The starting design was a 65-residue helical minibinder set against a Tobe domain protein from Bacteroidota. All structures and changes in binding described here were computed, and none was measured.

Target sequence: MDTLSKIYTRMNKIKGEIIAIKSSGSVSIVKINVNNHIISSILLENKGDSFIKIAAHVSVLFKETAVVIAKGTVANISLQNKFSGPIISLEKGAILSILTIHTALGNISSMITTNAVEQLKLSLNDTVTAMIKSNEIMLAV

Starting binder: NEEEELEGYSEEERIYIRNQRNFYKESEEAYEAKEARIKAGEDPEEAERDEMLQLQKAMDKYFPV

Folding the sequences together gives this model.
């Protein structure tokens, strides 16, 4: 496995419970409860799928590269999954950096450019908002 | 059957749905393998790490870039 493939395969995994499913045509929005907070995931057709149902316990999966970081107030943005907390780990490389945020969902890791870390002046213990698009979230058993 | 089930979808949608179903199947296999290893007394951290690697490989296979 080459270096680029290792970068793009890194994922977050959070356990939760499905509490709502709303479908229209071929698209479903699934709401997952994690510690009384809601994660939203978009699925294409889940007909005949036995594990995607109300009260099911699932893993919520999303790539570290799919986690967007904002510092300061986040307003007027269409991203549905937004969770704030302090940076508890920051590993700066030459090109890419990995940070871990302690949120109400648990620890979420984000991989962004080191240039972004520097432009945003991110440091340990800074409070940031981790954001993930609903279509970047996959569910699994 | 699957072909009748997918009849109303575009070719791109059909490919995505098949890949999603295959991903779900592999994720169930990875979960079951991890649980069996823990039940057999293996290190839970190692079993969970291997499950995560299987999920990462499945994600790359069925949802490349």
């Amino acid at each position: 496995m080459d270096t680029l493939s290792k970068i793009y395969t890194r994922m977050n995994k959070i356990k939760g419970e499905i509490i709502a499913i709303k479908s229209s045509g071929s698209v479903s929005i699934v709401k997952i409860n994690v510690n009384n907070h809601i994660i939203s995931s978009i699925l294409l057709e889940n007909k005949g799928d036995s594990f995607i149902k109300i009260a099911a316990h699932v893993s919520v999966l999303f790539k570290e590269t799919a986690v967007v970081i904002a510092k300061g107030t986040v307003a007027n943005i269409s991203l549905q999954n937004k969770f704030s907390g302090p940076i508890i780990s920051l590993e700066k490389g030459a090109i890419l950096s990995i940070l871990t945020i302690h949120t109400a969902l648990g620890n979420i890791s984000s991989m962004i450019t080191t240039n972004a870390v520097e432009q945003l002046k991110l440091s340990l213990n800074d409070t940031v908002t981790a954001m993930i698009k609903s279509n970047e979230i996959m569910l699994a058993v | 059957n699957e072909e009748e089930e997918l009849e109303g979808y575009s070719e791109e949608e059909r490919i995505y749905i098949r890949n999603q179903r295959n991903f779900y199947k592999e994720s169930e296999e990875a979960y079951e393998a991890k649980e069996a290893r823990i039940k057999a007394g293996e290190d839970p951290e190692e079993a969970e790490r291997d499950e995560m690697l299987q999920l990462q490989k499945a994600m790359d296979k069925y949802f490349p870039v």

The binder met the target mainly through its second and third helices. On helix 2, Glu13, Tyr16 and Ile17 gathered around target Leu44, and Gln20 hydrogen-bonded to the backbone of target Leu44 and Glu45. Phe23 lay against target Leu61 and Met138, and Tyr24 against target Asp49 and Phe51. On helix 3, Glu51 formed a salt bridge with target Lys13, Leu55 rested on target Leu61, and Gln56 and Met59 covered target Met11. Each candidate was compared with the reference, the best design up to that point.

The first candidate carried E51M and was predicted to bind far more weakly than the reference. Methionine has no charge with which to continue Glu51's salt bridge to target Lys13, which may explain the loss. The complex could not be modelled with confidence, so the new side chain's contacts remained unknown.

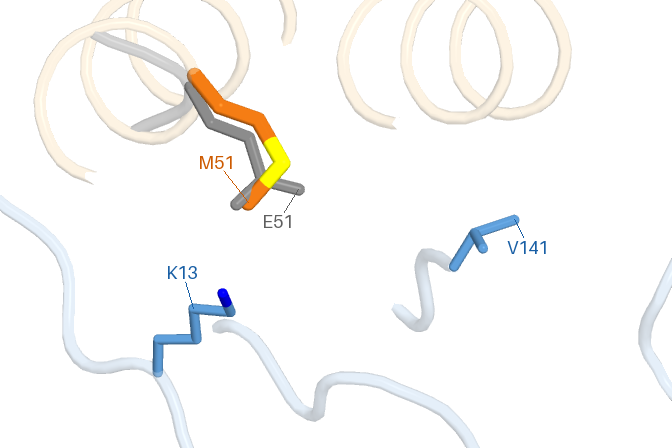
E51M near target Lys13 and Val141, with the old side chain in gray, the new one in orange and target residues in blue. Here and below, any dashes link polar atoms that lie close in one sampled model; the discussion ignores those that don't recur across predictions.

With F23M in place, the predicted hold on the target stayed about the same. The binder's Phe23 had packed against target Leu61 and Met138, whereas methionine only grazed Leu61. New contacts from binder Tyr24 and Ser27 to the target's C-terminal end may have compensated. The edit was not kept.

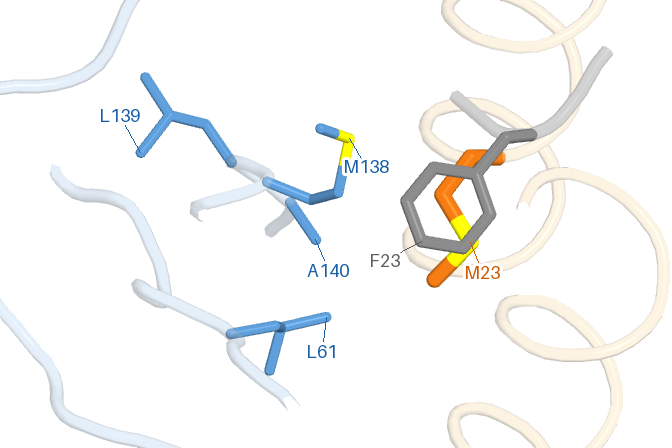
F23M with target Leu61, Met138, Leu139 and Ala140.

Compared with the reference, the binder carrying E28Y showed little change in predicted affinity. Glutamate and tyrosine both leaned on target Val141 from helix 2, and the ring found no additional partner. The starting design remained the reference.

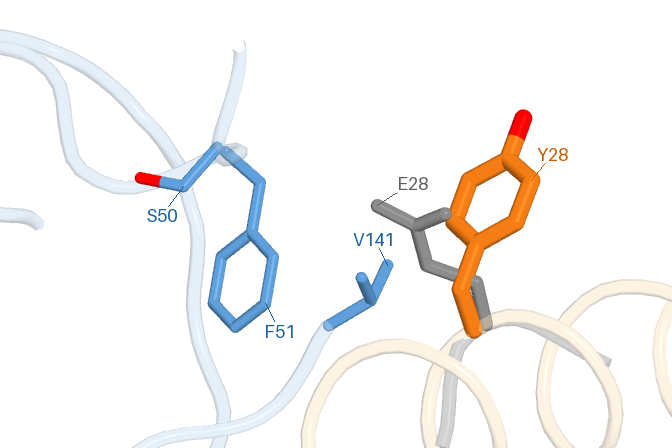
E28Y with target Ser50, Phe51 and Val141.

The candidate with Q56E+V65Q was predicted to bind more strongly and became the reference. On helix 3, Gln56 had hydrogen-bonded to the backbone of target Thr9. Glu56 bonded to the backbone of target Met11 instead, while still packing on both residues. A carboxylate is a good acceptor for a backbone NH, and nearby target Arg10 may also have favored a negative charge. At the binder's C-terminus, Gln65 brushed target Lys63, where valine had made no lasting contact. Neither edit was tested alone, so the gain belonged to the pair.

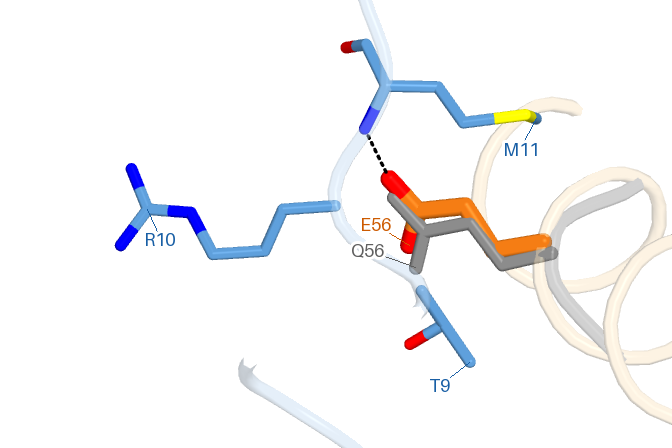
Q56E with target Thr9, Arg10 and Met11.

Y24F tightened the predicted hold and was carried forward. In the reference, the binder's Tyr24 packed only on target Phe51, while Phe24 also reached target Ile52 and Met138. The edit removed just a hydroxyl, which is costly to bury without a hydrogen-bond partner. Its removal probably let the ring settle further into this hydrophobic patch.

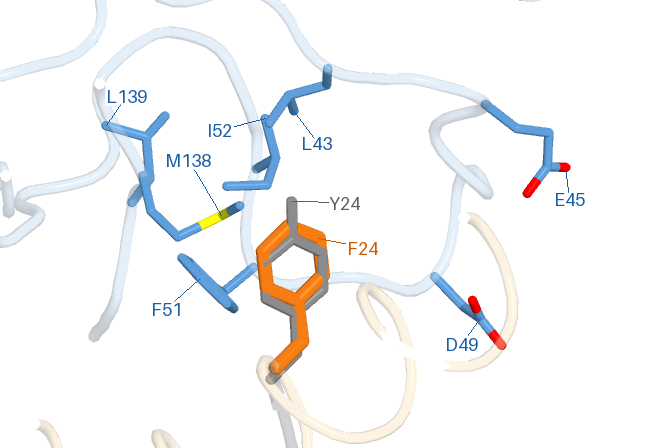
Y24F among target Leu43, Asp49, Phe51, Ile52 and Met138.

Against the new reference, E28R left the computed affinity essentially unchanged and was set aside. Arginine kept the binder's contact with target Val141 but lacked the one glutamate now made with target Phe51. With an acid, an aromatic and a base all faring alike, the position appeared undemanding.

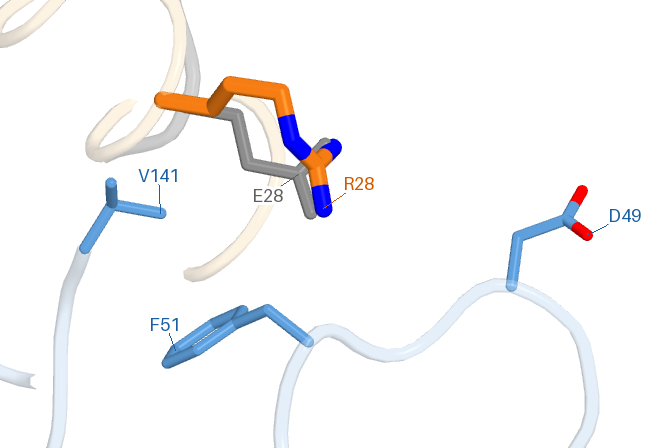
E28R with target Asp49, Phe51 and Val141.

The Y16L candidate was expected to bind more strongly, and it became the reference. Tyrosine had packed on target Leu44, which the smaller leucine touched only lightly in this model, while binder Gln20 gained packing against it. Removing the ring may have let helix 2 fit better around Leu44, although the contacts did not fully explain the gain.

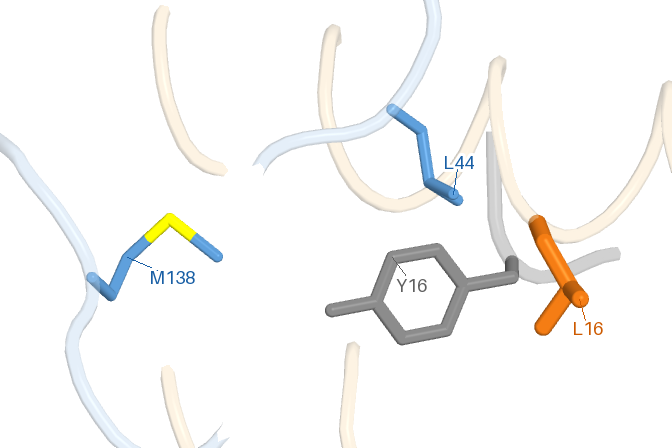
Y16L with target Leu44 and Met138.

With F24Y+E56Q, which restored two starting residues, the predicted hold loosened sharply. The binder's Phe24 had been contacting target Leu43, Asp49, Phe51, Ile52 and Met138, and tyrosine retained only Phe51 and Ile52. Gln56 moved its hydrogen bond from the backbone of target Met11 back to Thr9 and lost contact with Arg10. The result agreed with the earlier gains, but the loss could not be divided between the edits. Both were dropped.

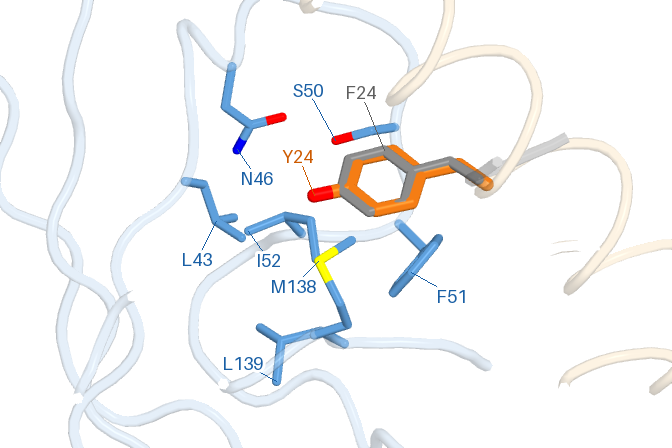
F24Y with target Leu43, Phe51, Ile52 and Met138.

Relative to the reference, the binder carrying E13M+S27G+E28R showed a gain in predicted affinity, and all three helix 2 edits were adopted. Glu13 had by then been only skimming target Ser26, whereas Met13 packed on target Leu44, a natural partner for a flexible nonpolar chain. Gly27 gave up serine's contact with target Ala140, and Arg28 stayed on target Val141. Elsewhere, binder Met59 and Phe63 engaged target Lys63, and binder Lys34 no longer sat near the like charge of target Lys15. E28R had been neutral on an earlier reference, which pointed toward the other edits or the combination without isolating a cause.

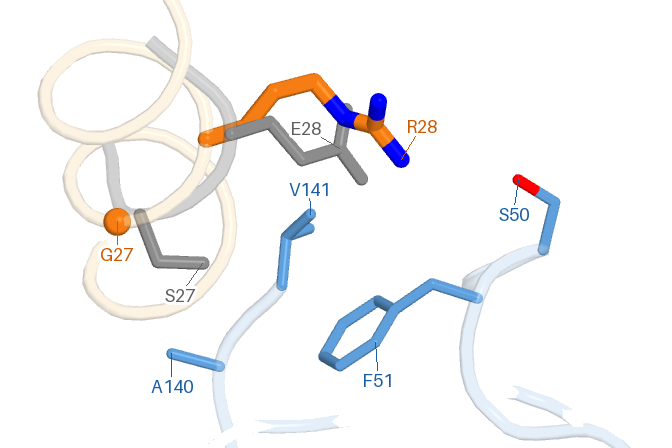
E28R and S27G with target Ser50, Phe51, Ala140 and Val141.

The candidate with R37A+K57I was predicted to bind about as strongly as the reference and was not retained. Neither binder position, on helices 2 and 3 respectively, contacted the target steadily before or after. Binder Lys34 came close to target Lys13 and Lys15, with no evident net penalty.

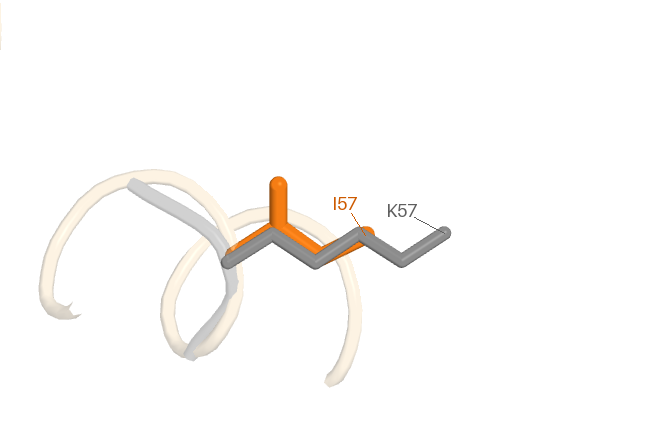
K57I, with no target residue near enough to be drawn.

R21K+F24I greatly loosened the modelled hold, and the reference stood. Lys21 packed on target Glu45, which arginine had scarcely touched, but Ile24 kept only target Phe51 out of the patch that phenylalanine had filled. The binder also lost hydrogen bonds from Tyr9 and Gln20 to target Glu45, and Leu16's packing on target Leu44. A short, branched side chain probably could not replace the ring's reach, though a contribution from R21K could not be excluded.

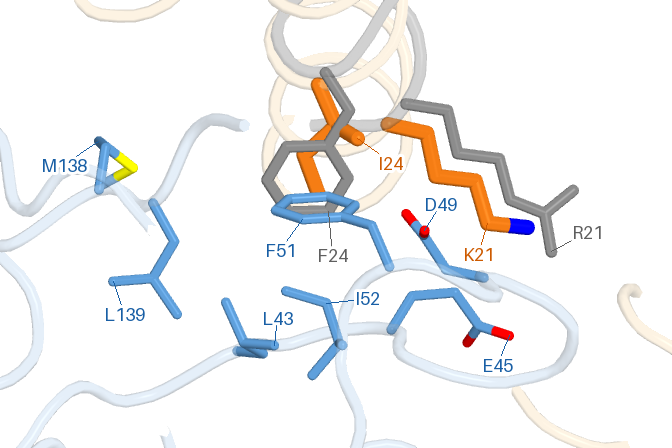
F24I and R21K with target Leu43, Glu45, Phe51, Ile52 and Met138.

Beside the reference, the binder with Y9R+E51R showed a loss of predicted affinity and was discarded. In the loop before helix 2, Tyr9 had packed on target Ser26 and hydrogen-bonded to target Glu45, and arginine did neither. Arg51 replaced the salt bridge to target Lys13 with a like-charge approach, although it found hydrogen bonds to target Ser59 and the Val141 backbone. Contacts along helix 2 also rearranged. Together with E51M, this suggested a preference for an acid opposite Lys13, but Y9R may have shared the blame.

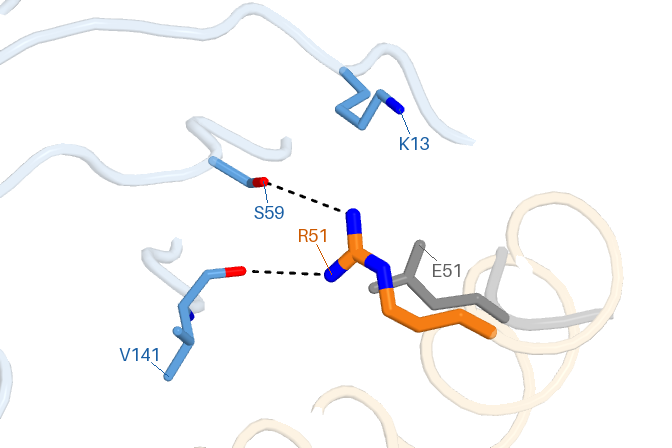
E51R with target Lys13, Ser59 and Val141.

The E7K+E11P+F63P candidate was computed to bind about as well as the reference and was not adopted. Binder positions 7 and 11 stayed clear of the target. Proline at 63 lost phenylalanine's packing on target Met138 and its backbone hydrogen bond to target Lys63, which it now barely reached. A new salt bridge from binder Glu5 to target Lys47 may have offset this.

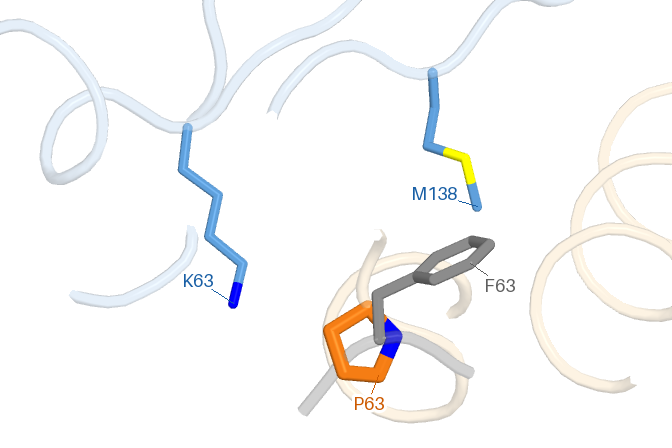
F63P with target Lys63 and Met138.

With E42K+K57I+M59A, the predicted hold was largely unchanged, as was the choice of reference. Binder position 42 remained away from the interface, and Ile57 picked up target Tyr8. Ala59 still touched target Met11 and Met138 but lost methionine's contact with target Lys63. Salt bridges appeared from binder Arg21 to target Glu45 and from binder Glu48 to target Lys13, while several other contacts lapsed.

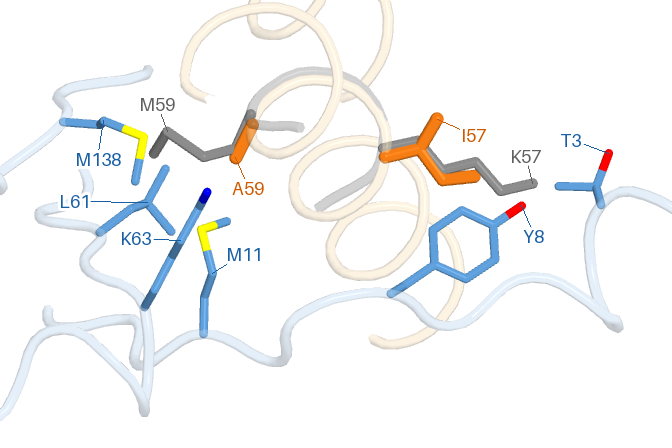
M59A and K57I with target Tyr8, Met11, Lys63 and Met138.

In comparison with the reference, L55V brought a large loss of predicted affinity and was rejected. Leucine on helix 3 had packed against target Leu61, which the shorter valine hardly reached. Binder Gln20 also lost its hydrogen bond to the backbone of target Glu45. Valine probably left a gap in the hydrophobic interface, and its branching near the backbone also suits a helix less well.

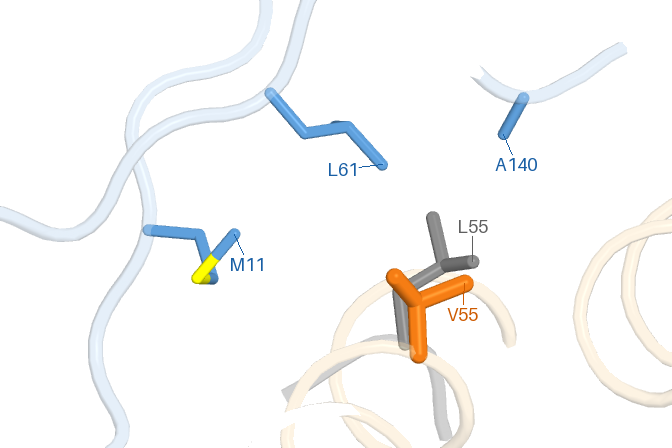
L55V with target Met11, Leu61 and Ala140.

Evaluated alone, M59A gave a binder predicted to match the reference, and it was not kept. Alanine again retained target Met11 and Met138 while losing Lys63, and binder Met52 gained contact with target Leu61. Side-chain length seemed to matter much less here than at position 55, one helical turn away.

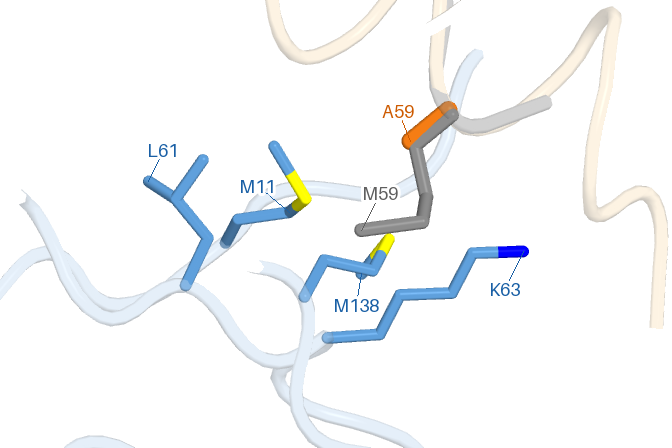
M59A with target Met11, Leu61, Lys63 and Met138.

K57I by itself neither tightened nor loosened the predicted hold appreciably, and the reference stayed. Isoleucine touched target Met1, where the binder's lysine had no steady partner. Across candidates it had met target Tyr8, Met1 or nothing, which suggested incidental contacts with the target's N-terminal end.

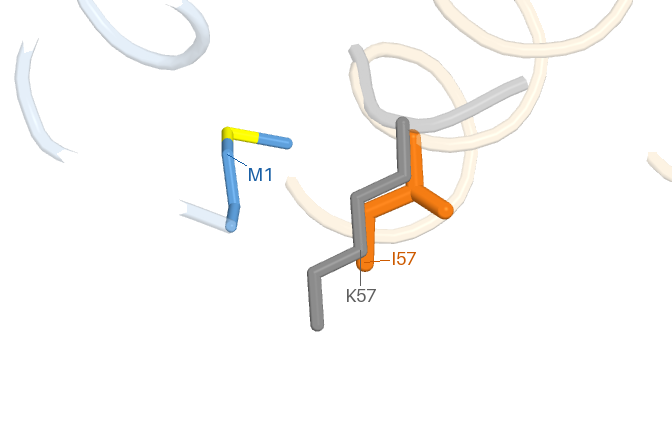
K57I with target Met1.

The best design overall carried E13M+Y16L+Y24F+S27G+E28R+Q56E+V65Q. It was predicted to bind far more strongly than the starting design, with a confidently modelled interface.

Final binder: NEEEELEGYSEEMRILIRNQRNFFKEGREAYEAKEARIKAGEDPEEAERDEMLQLEKAMDKYFPQ

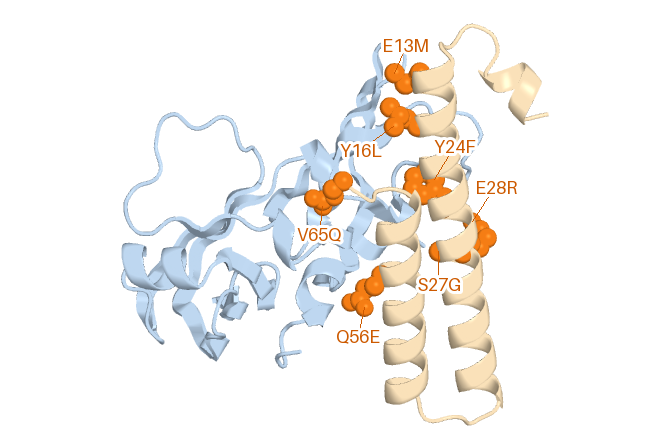
The final complex, with the target in pale blue, the binder in pale orange and side chains that differ from the start as orange spheres.

For this target, the predictions favored well-fitted hydrophobic side chains supported by specific polar contacts. The clearest preferences were phenylalanine at binder position 24, in the patch formed by target Leu43, Phe51, Ile52 and Met138, and leucine at 55, long enough to reach target Leu61. Around target Leu44, they favored leucine over tyrosine at 16, accompanied in the best design by Met13, Ile17 and the backbone hydrogen bonds of Gln20. They also favored glutamate at 51 opposite target Lys13 and, on evidence from paired edits only, glutamate at 56 against the backbone of target Met11. Binder positions 23, 28, 57 and 59 tolerated the replacements tried. The changes to avoid, by these predictions, were a hydroxyl or a short branched side chain at 24, a shorter side chain at 55, and loss of the negative charge at 51.